# Nanobody mutations against a bacterial DUF465 domain-containing protein

The target is a DUF465 domain-containing protein from Bacteria, and the binder is a nanobody.

Target sequence: MLGENHSIHHEFPDFHQKIDALVDADPTFKALVLEHDKLDKQIRGLEMRESPISDPEMERLKQERIRLKDTIYHRLG

Starting binder sequence: QVQLVESGGGLVQVGGSLRLSCVVSGSIFGLGIMGWYRQAPGKRREMVADILVTGSAVYAGSVKGRFTISRDNAKKTSYLQMNNVKPEDTGVYYCRLEGYSDYWGQGTQVTVSS

The predicted pose of the binder on its target:
Amino acid sequence: MLGENHSIHHEFPDFHQKIDALVDADPTFKALVLEHDKLDKQIRGLEMRESPISDPEMERLKQERIRLKDTIYHRLG
Amino acid sequence: QVQLVESGGGLVQVGGSLRLSCVVSGSIFGLGIMGWYRQAPGKRREMVADILVTGSAVYAGSVKGRFTISRDNAKKTSYLQMNNVKPEDTGVYYCRLEGYSDYWGQGTQVTVSS
């Protein structure tokens, strides 16, 4: 079972306190983190199993994850 | 050069509906948050709605259930459907694109009259 907000905490180890504070105070930030971690879990699940998903579709998902991460970082900085 | 152009503002009767549009132009595409903010006379600019690239939407409490934000990533456009408008919805509405950088439109006036 994955812990809450664990993937974003791994990506930004220097920002744990600010991440927790923004999740509590900023509903858009909370939505960003939830969507990022959900997508990250989806990508990891697809990589661990033989999936009918095509290589271009996997790349699209990975690009969306990067865009969410960049937006999260923008709000942290 | 990135530009955000709002349209659809104007005069609307209390209880009526209005649809705002925001088109993003330039070389920046498919980015993080598209949002709508508003500023009433004598007040600070406040968030109305944000929509993530995934389609998830977040609303200010004062508009939840009345306004709907949507986006068309292929057209680089966000929409704000304003239903059951109230006098307190009067103000200048700004669209925002937030991601790698932060961009704002020029604003469009919405005036709610009885």

Every structure and every binding outcome described here was computed by a model, and none of it is an experimental result. Residues are numbered sequentially along each chain, not by an antibody scheme.

## Trial 1: threonine in place of Gly32, glycine in place of Asp50

The first trial paired a mutation in CDR1, threonine in place of Gly32, with one in CDR2, glycine in place of Asp50. The model could not place the starting binder on the target with confidence, so what either old residue touched is unknown. Under this pair, the predicted affinity of the binder moved downward, and the starting design remained the working design. The variant could not be placed reliably either. Glycine removes the negative charge of Asp50, which may have cost something, but the threonine changed at the same time and the two effects cannot be separated.

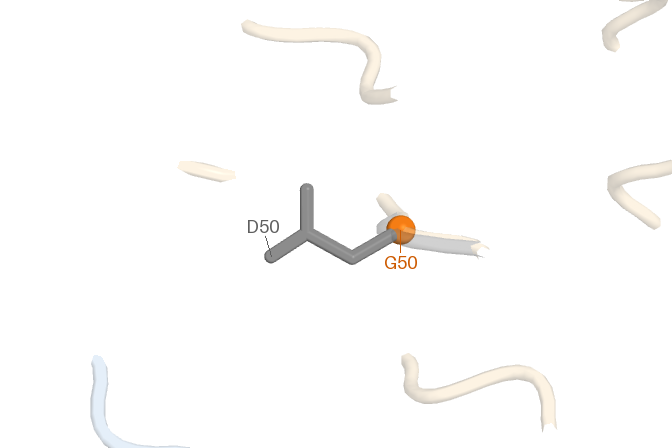
Close-up of glycine in place of Asp50, with the old side chain in gray, the new one in orange and the target in blue; no target residue lies close enough to be drawn. Only one of the repeated predictions is pictured each time, with dashes for its possible hydrogen bonds; the description keeps to bonds found in a majority of the models.

## Trial 2: isoleucine in place of Val53, asparagine in place of Val58

Both mutations sat in CDR2 of the binder. Isoleucine in place of Val53 kept the side chain greasy and made it slightly larger, while asparagine in place of Val58 exchanged a greasy side chain for a polar one. The contacts of the two valines were still unresolved. Taken together, these changes gave a variant predicted to bind the target less tightly than the running best, so the working design stayed as it was. No dependable contacts emerged for the new residues. The loss of greasy character at position 58 is a possible reason, though the pair was never split.

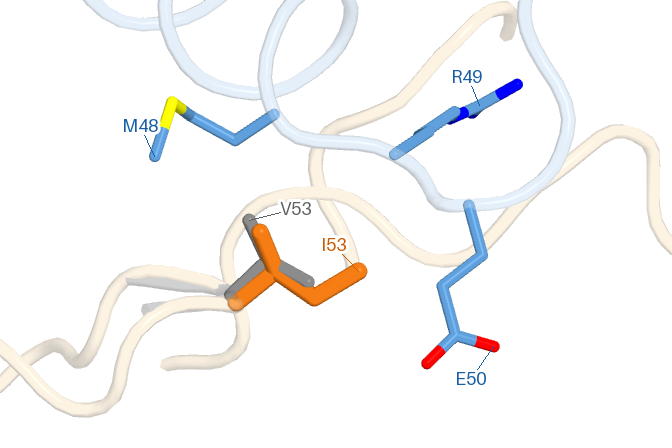
Close-up of isoleucine in place of Val53, with target residues Met48, Arg49 and Glu50 drawn.

## Trial 3: leucine in place of Ile33, serine in place of Asp50

Here leucine took the place of Ile33 in CDR1, a swap between two greasy side chains of the same size but different branching. Serine took the place of Asp50 in CDR2, keeping a small polar group but dropping the charge. Neither old residue had a trustworthy contact to lose. The binding of this double variant was predicted to be weaker than that of the running best, and the mutations were not kept. With no reliable placement for the variant, the contacts do not explain the result. Position 50 had now lost its acid in two trials, each time alongside another change.

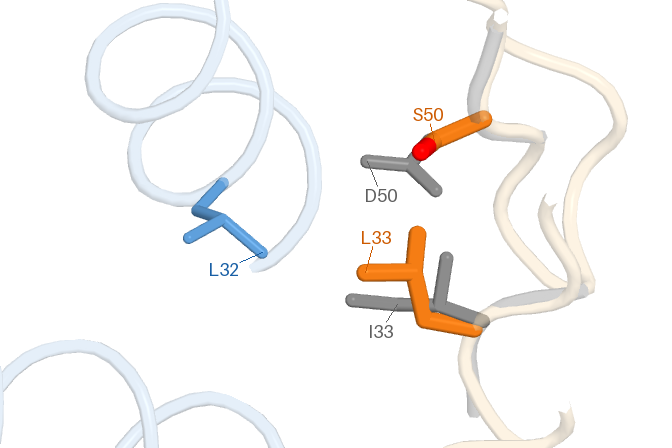
Close-up of leucine in place of Ile33 and serine in place of Asp50, with target residue Leu32 drawn.

## Trial 4: proline in place of Ile33, methionine in place of Leu52, isoleucine in place of Val58

Three mutations came together: proline in place of Ile33 in CDR1, and methionine in place of Leu52 and isoleucine in place of Val58 in CDR2. All three old residues are greasy, but their partners on the target were not yet known. What the trio produced, where the target is concerned, was weaker predicted binding, and the working design did not change. The new residues had no confident contacts. Proline restricts the backbone and could have disturbed the shape of the CDR1 loop; that is only one candidate among three changes.

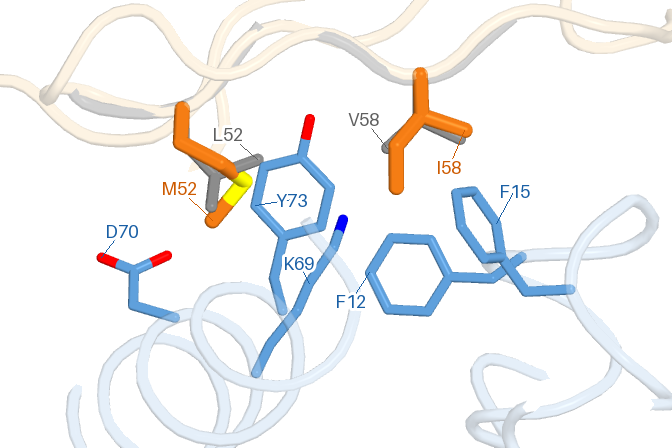
Close-up of methionine in place of Leu52 and isoleucine in place of Val58, with target residues Phe12, Phe15, Lys69, Asp70 and Tyr73 drawn.

## Trial 5: aspartate in place of Gly32, glutamate in place of Asp50, asparagine in place of Gly99

This trial put one mutation in each CDR: aspartate in place of Gly32 in CDR1, glutamate in place of Asp50 in CDR2, and asparagine in place of Gly99 in CDR3. Glutamate keeps the negative charge of Asp50 on a longer side chain. As before, the old contacts could not be given. Under these three mutations, the affinity of the binder was predicted to move downward, and none was carried forward. The model again gave no firm placement. If position 50 contributed, then charge alone was not enough there and length may matter too, but the other two mutations leave this open.

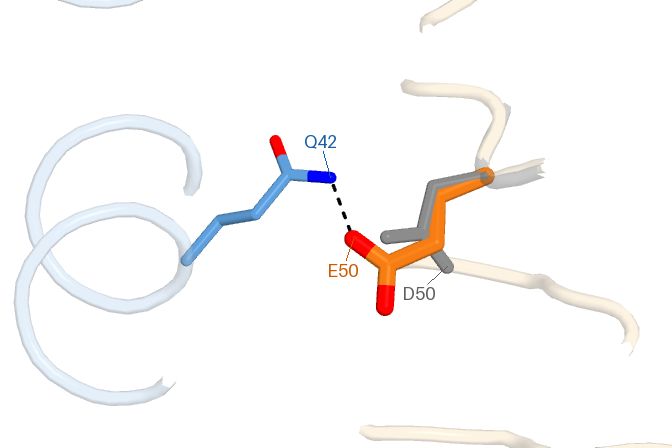
Close-up of glutamate in place of Asp50, with target residue Gln42 drawn.

## Trial 6: serine in place of Thr54, threonine in place of Val58, aspartate in place of Glu98

Serine in place of Thr54 and threonine in place of Val58 changed CDR2, and aspartate in place of Glu98 shortened an acidic side chain in CDR3. There was still no reliable picture of what the originals touched. The triple variant was predicted to bind the target less tightly than the running best, so the starting design was retained. The contacts offer no explanation, since the new pose was as uncertain as the old. All three mutations were modest in size, and nothing here shows which of them mattered.

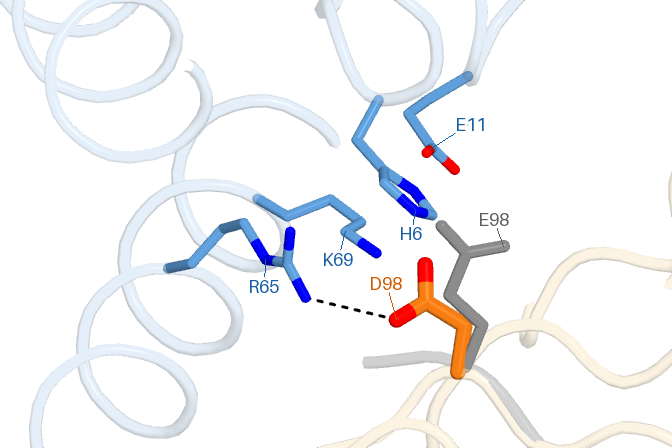
Close-up of aspartate in place of Glu98, with target residues His6, Glu11, Arg65 and Lys69 drawn.

## Trial 7: alanine in place of Val58

A single mutation in CDR2, alanine in place of Val58, trimmed a greasy side chain to a smaller one. The partners of Val58 were still unresolved. Taken alone, this variant was assessed as binding the target more weakly than the running best, and Val58 stayed. No confident contact was seen for the alanine. Because nothing else changed, the predicted loss belongs to this position, and the smaller greasy surface is a plausible reason.

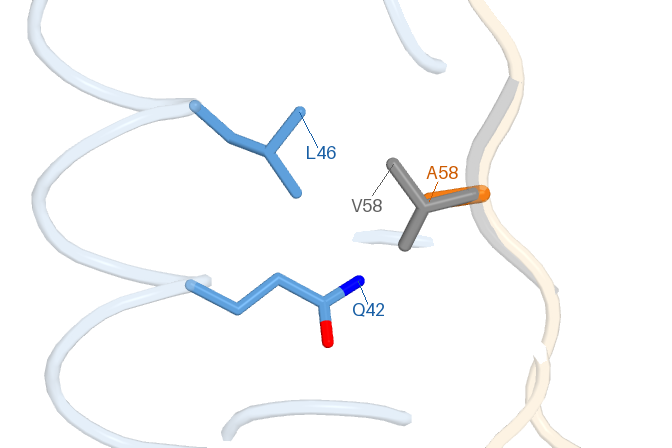
Close-up of alanine in place of Val58, with target residues Gln42 and Leu46 drawn.

## Trial 8: aspartate in place of Gly30, phenylalanine in place of Val53, histidine in place of Ser101

Aspartate in place of Gly30 added a charge to CDR1, phenylalanine in place of Val53 put an aromatic ring in CDR2, and histidine in place of Ser101 enlarged a CDR3 residue. The old residues had no confident contacts. What the three produced together was tighter predicted binding, and this variant became the working design. The binder could now be placed on helices of the target. Phe53 packed against the target's Glu64, Arg67 and Leu68, while Asp30 and His101 made no steady contact. The broad ring at position 53 may therefore have helped, though the trial does not isolate it.

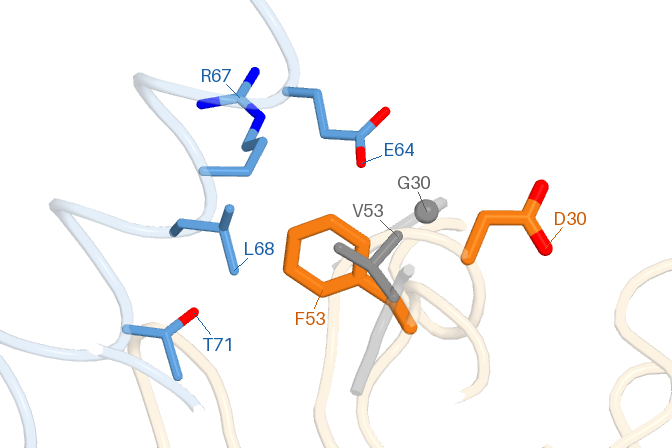
Close-up of phenylalanine in place of Val53 and aspartate in place of Gly30, with target residues Glu64, Arg67, Leu68 and Thr71 drawn.

## Trial 9: threonine in place of Val58

In the new working design, the binder's Val58 packed against Pro27 and Thr28 of the target. Threonine, tried here on its own, is close to valine in size but carries a hydroxyl group. Under this mutation, the predicted affinity moved sharply downward, and Val58 was kept. The confident placement was lost with it. Since the size hardly changed, the likeliest reason is that a polar group is poorly suited to the place where valine met Pro27.

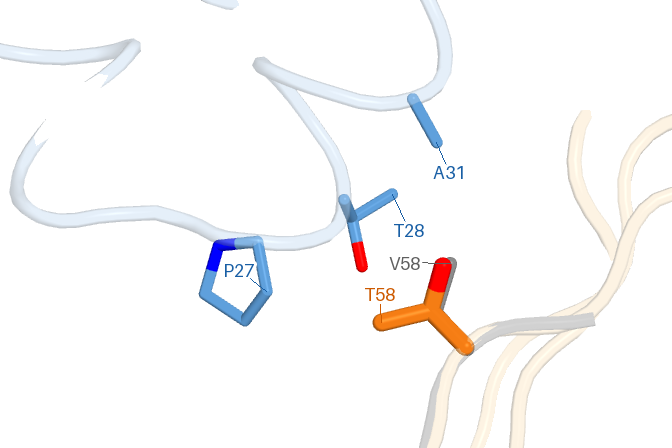
Close-up of threonine in place of Val58, with target residues Pro27, Thr28 and Ala31 drawn.

## Trial 10: glutamine in place of Ile33, asparagine in place of Thr54, alanine in place of Val58

Ile33 of the binder packed on the target's Leu32 and Thr71, Thr54 lightly touched Glu35, Glu64 and Leu68, and Val58 packed on Pro27 and Thr28. Glutamine, asparagine and alanine replaced them, respectively. This triple variant was predicted to bind the target far less tightly than the running best, and the working design was unchanged. No reliable contacts survived at the three positions. Together the mutations removed greasy surface at positions 33 and 58, which probably hurt, but the share of each is unknown.

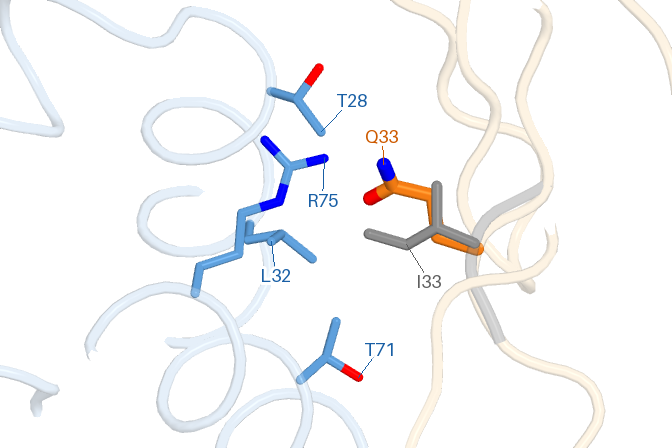
Close-up of glutamine in place of Ile33, with target residues Thr28, Leu32, Thr71 and Arg75 drawn.

## Trial 11: arginine in place of Ile33

This trial changed Ile33 alone, the CDR1 residue resting on the target's Leu32 and Thr71, to arginine. It is the arginine variant whose binding was assessed here, and that binding was predicted to be much weaker than that of the running best. Ile33 was kept, and the variant had no dependable placement. A long, charged side chain is a poor substitute for a greasy one beside Leu32, and the target's own Arg75 lies in the same region, so burial of charge and repulsion may both have played a part.

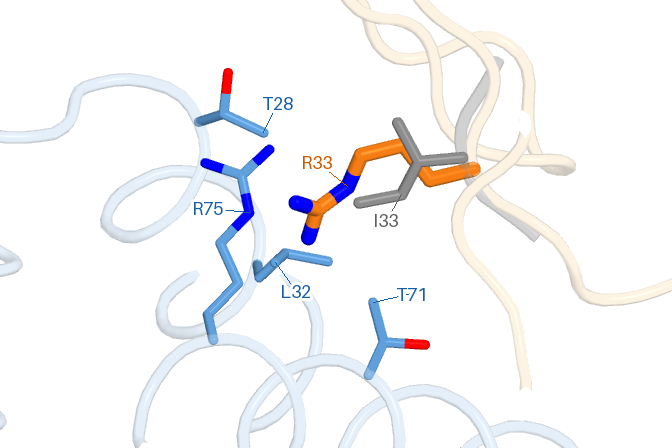
Close-up of arginine in place of Ile33, with target residues Thr28, Leu32, Thr71 and Arg75 drawn.

## Trial 12: phenylalanine in place of Leu31, glycine in place of Arg96, phenylalanine in place of Glu98

Leu31 in CDR1 had only a light contact with the target's Arg67. In CDR3, Arg96 sat close to Arg75, two positive charges near each other, while Glu98 formed a salt bridge with that same Arg75. Phenylalanine, glycine and phenylalanine replaced the three. What this combination produced was much weaker predicted binding, and it was not carried forward. The pose was no longer confident. Losing the acid that paired with Arg75 is a reasonable suspect, but three changes arrived at once.

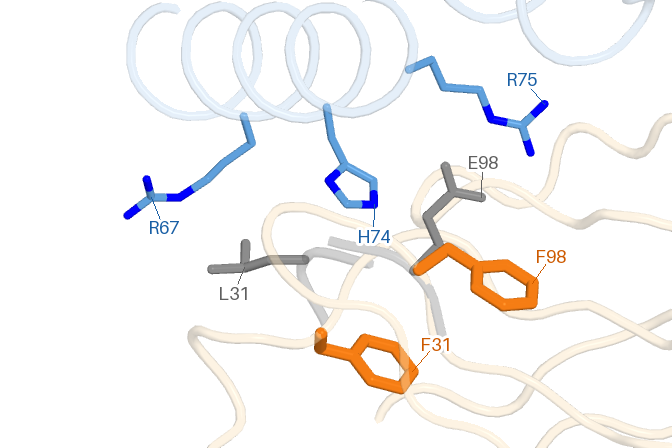
Close-up of phenylalanine in place of Glu98 and phenylalanine in place of Leu31, with target residues Arg67, His74 and Arg75 drawn.

## Trial 13: tyrosine in place of Thr54, lysine in place of Ser56

Both mutations fell in CDR2. Thr54 lightly touched the target's Glu35, Glu64 and Leu68, and Ser56 made a hydrogen bond to Glu35. Tyrosine and lysine are both much larger. Under this pair, the binder's affinity was predicted to drop by a large margin, so Thr54 and Ser56 remained. Neither new residue had a confident contact. Lysine's positive charge might have been expected to suit Glu35, so charge does not explain the loss; the added bulk may, at one position or both.

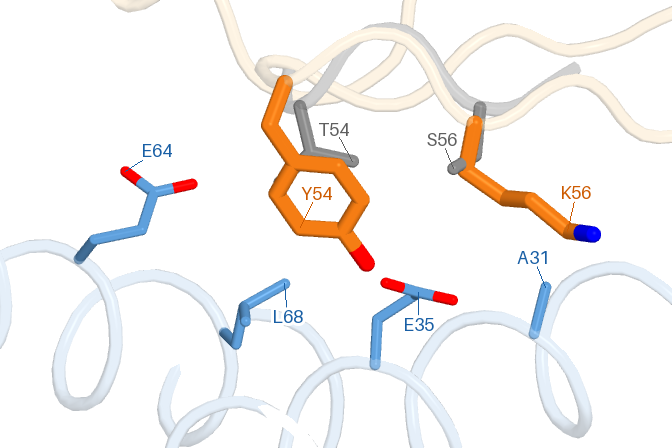
Close-up of tyrosine in place of Thr54 and lysine in place of Ser56, with target residues Ala31, Glu35, Glu64 and Leu68 drawn.

## Trial 14: arginine in place of Tyr100

Tyr100 in CDR3 packed on the target's Asp70. Arginine replaced it as the only mutation. Taken alone, this variant was predicted to bind the target more tightly than the running best, and it became the working design. Arg100 still packed on Asp70 and now formed a salt bridge with it as well. The opposite charges offer a simple reason for the gain, and no other mutation competes for the credit.

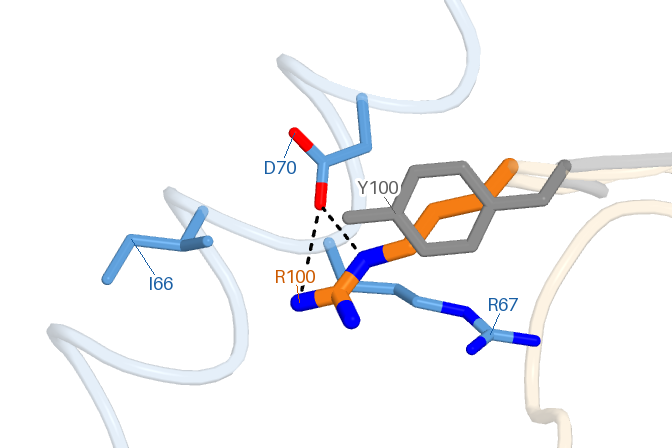
Close-up of arginine in place of Tyr100, with target residues Ile66, Arg67 and Asp70 drawn.

## Trial 15: asparagine in place of Asp30, leucine in place of Arg96

Asp30 in CDR1 had no steady contact with the target, and Arg96 in CDR3 lay near the like-charged Arg75. Asparagine and leucine replaced them, removing both charges. The binding of this variant was predicted to be weaker than that of the running best, and the working design was kept. Asn30 brushed Arg67, Leu96 made no steady contact, and the binder's Asp102 gained a hydrogen bond to His74. These contacts do not explain the loss, since a repulsion had apparently been relieved and a hydrogen bond added.

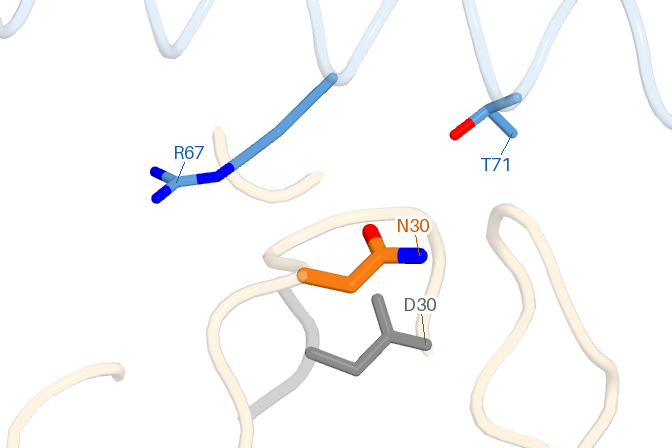
Close-up of asparagine in place of Asp30, with target residues Arg67 and Thr71 drawn.

## Trial 16: serine in place of Thr54, threonine in place of Gly99

Thr54 in CDR2 packed on the target's Glu35, and Gly99 in CDR3 lightly touched Asp70, Thr71 and His74. Serine and threonine took their places. What the pair produced was tighter predicted binding, and both were carried forward. Ser54 formed a hydrogen bond to Glu35, while Thr99 kept the same light contacts as the glycine. There were costs elsewhere: Phe53 lost its packing on Glu64 and Leu68, Glu98 no longer packed on Arg75, and Asp30 now sat near the like-charged Asp70. The new hydrogen bond may account for the gain, but the trial does not separate the two mutations.

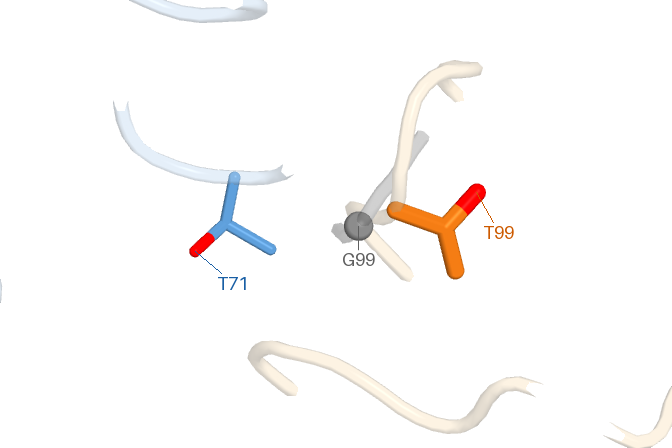
Close-up of threonine in place of Gly99, with target residue Thr71 drawn.

## Trial 17: phenylalanine in place of Leu52

Leu52 in CDR2 packed on the target's Ala31, Leu32 and Glu35. Phenylalanine, also greasy but larger and aromatic, replaced it alone. Under this mutation, the predicted affinity moved far downward, and Leu52 stayed. The variant had no confident placement. Greasy character was preserved, so the likelier problem is the size or shape of the ring.

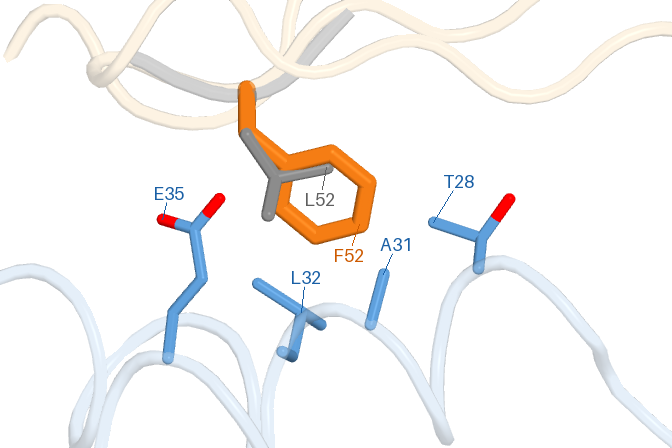
Close-up of phenylalanine in place of Leu52, with target residues Thr28, Ala31, Leu32 and Glu35 drawn.

## The best design of the run

The overall best was the variant from trial 16, which carries aspartate at 30, phenylalanine at 53, serine at 54, threonine at 99, arginine at 100 and histidine at 101. It was predicted to bind far better than the starting design, with moderate confidence in its interface.

Final binder sequence: QVQLVESGGGLVQVGGSLRLSCVVSGSIFDLGIMGWYRQAPGKRREMVADILFSGSAVYAGSVKGRFTISRDNAKKTSYLQMNNVKPEDTGVYYCRLETRHDYWGQGTQVTVSS

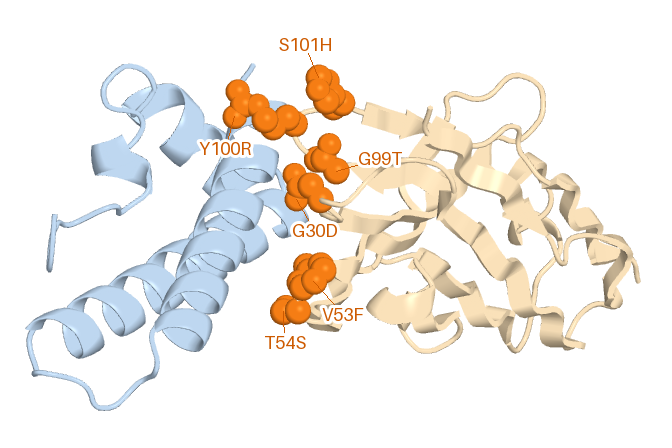
The whole final complex, with the target in pale blue, the binder in pale orange and the side chains that differ from the start shown as orange spheres.

## What this target wants from a binder

The predicted site is a helical surface with a greasy strip, around Pro27, Ala31 and Leu32, bordered by charged residues. The predictions favor meeting that strip with compact greasy side chains. Val58 is the best supported: alanine and threonine each lost when tried alone, so both size and greasiness seem to count. Ile33 should stay greasy, since arginine alone was strongly disfavored. Leu52 should not become phenylalanine. Phe53 packs on Arg67 in the final model and arrived with the first gain, but its own contribution was never isolated.

Around the strip, the predictions favor matching charge with charge. Arg100 opposite Asp70 is the clearest case. Asp50 and Glu98 both form salt bridges with Arg75, and Asp50 also bonds to Thr28. Every replacement tried at these two acids accompanied a loss, always in company with other mutations, so keeping them is prudent but not proven. Near Glu35, small hydroxyl side chains look suitable: Ser54 and Ser56 both hydrogen bond to it, and the one trial that put large residues at both positions fared much worse. Serine at 54 was also part of an early losing trio, so its benefit remains tentative.

What to avoid, on these predictions, is polarity or charge against the greasy strip and an aromatic ring at position 52. Like charges are a subtler matter. Arg96 lies near Arg75 and Asp30 near Asp70, yet removing both binder charges together did not help, so an apparent repulsion in the model is not by itself a reason to mutate.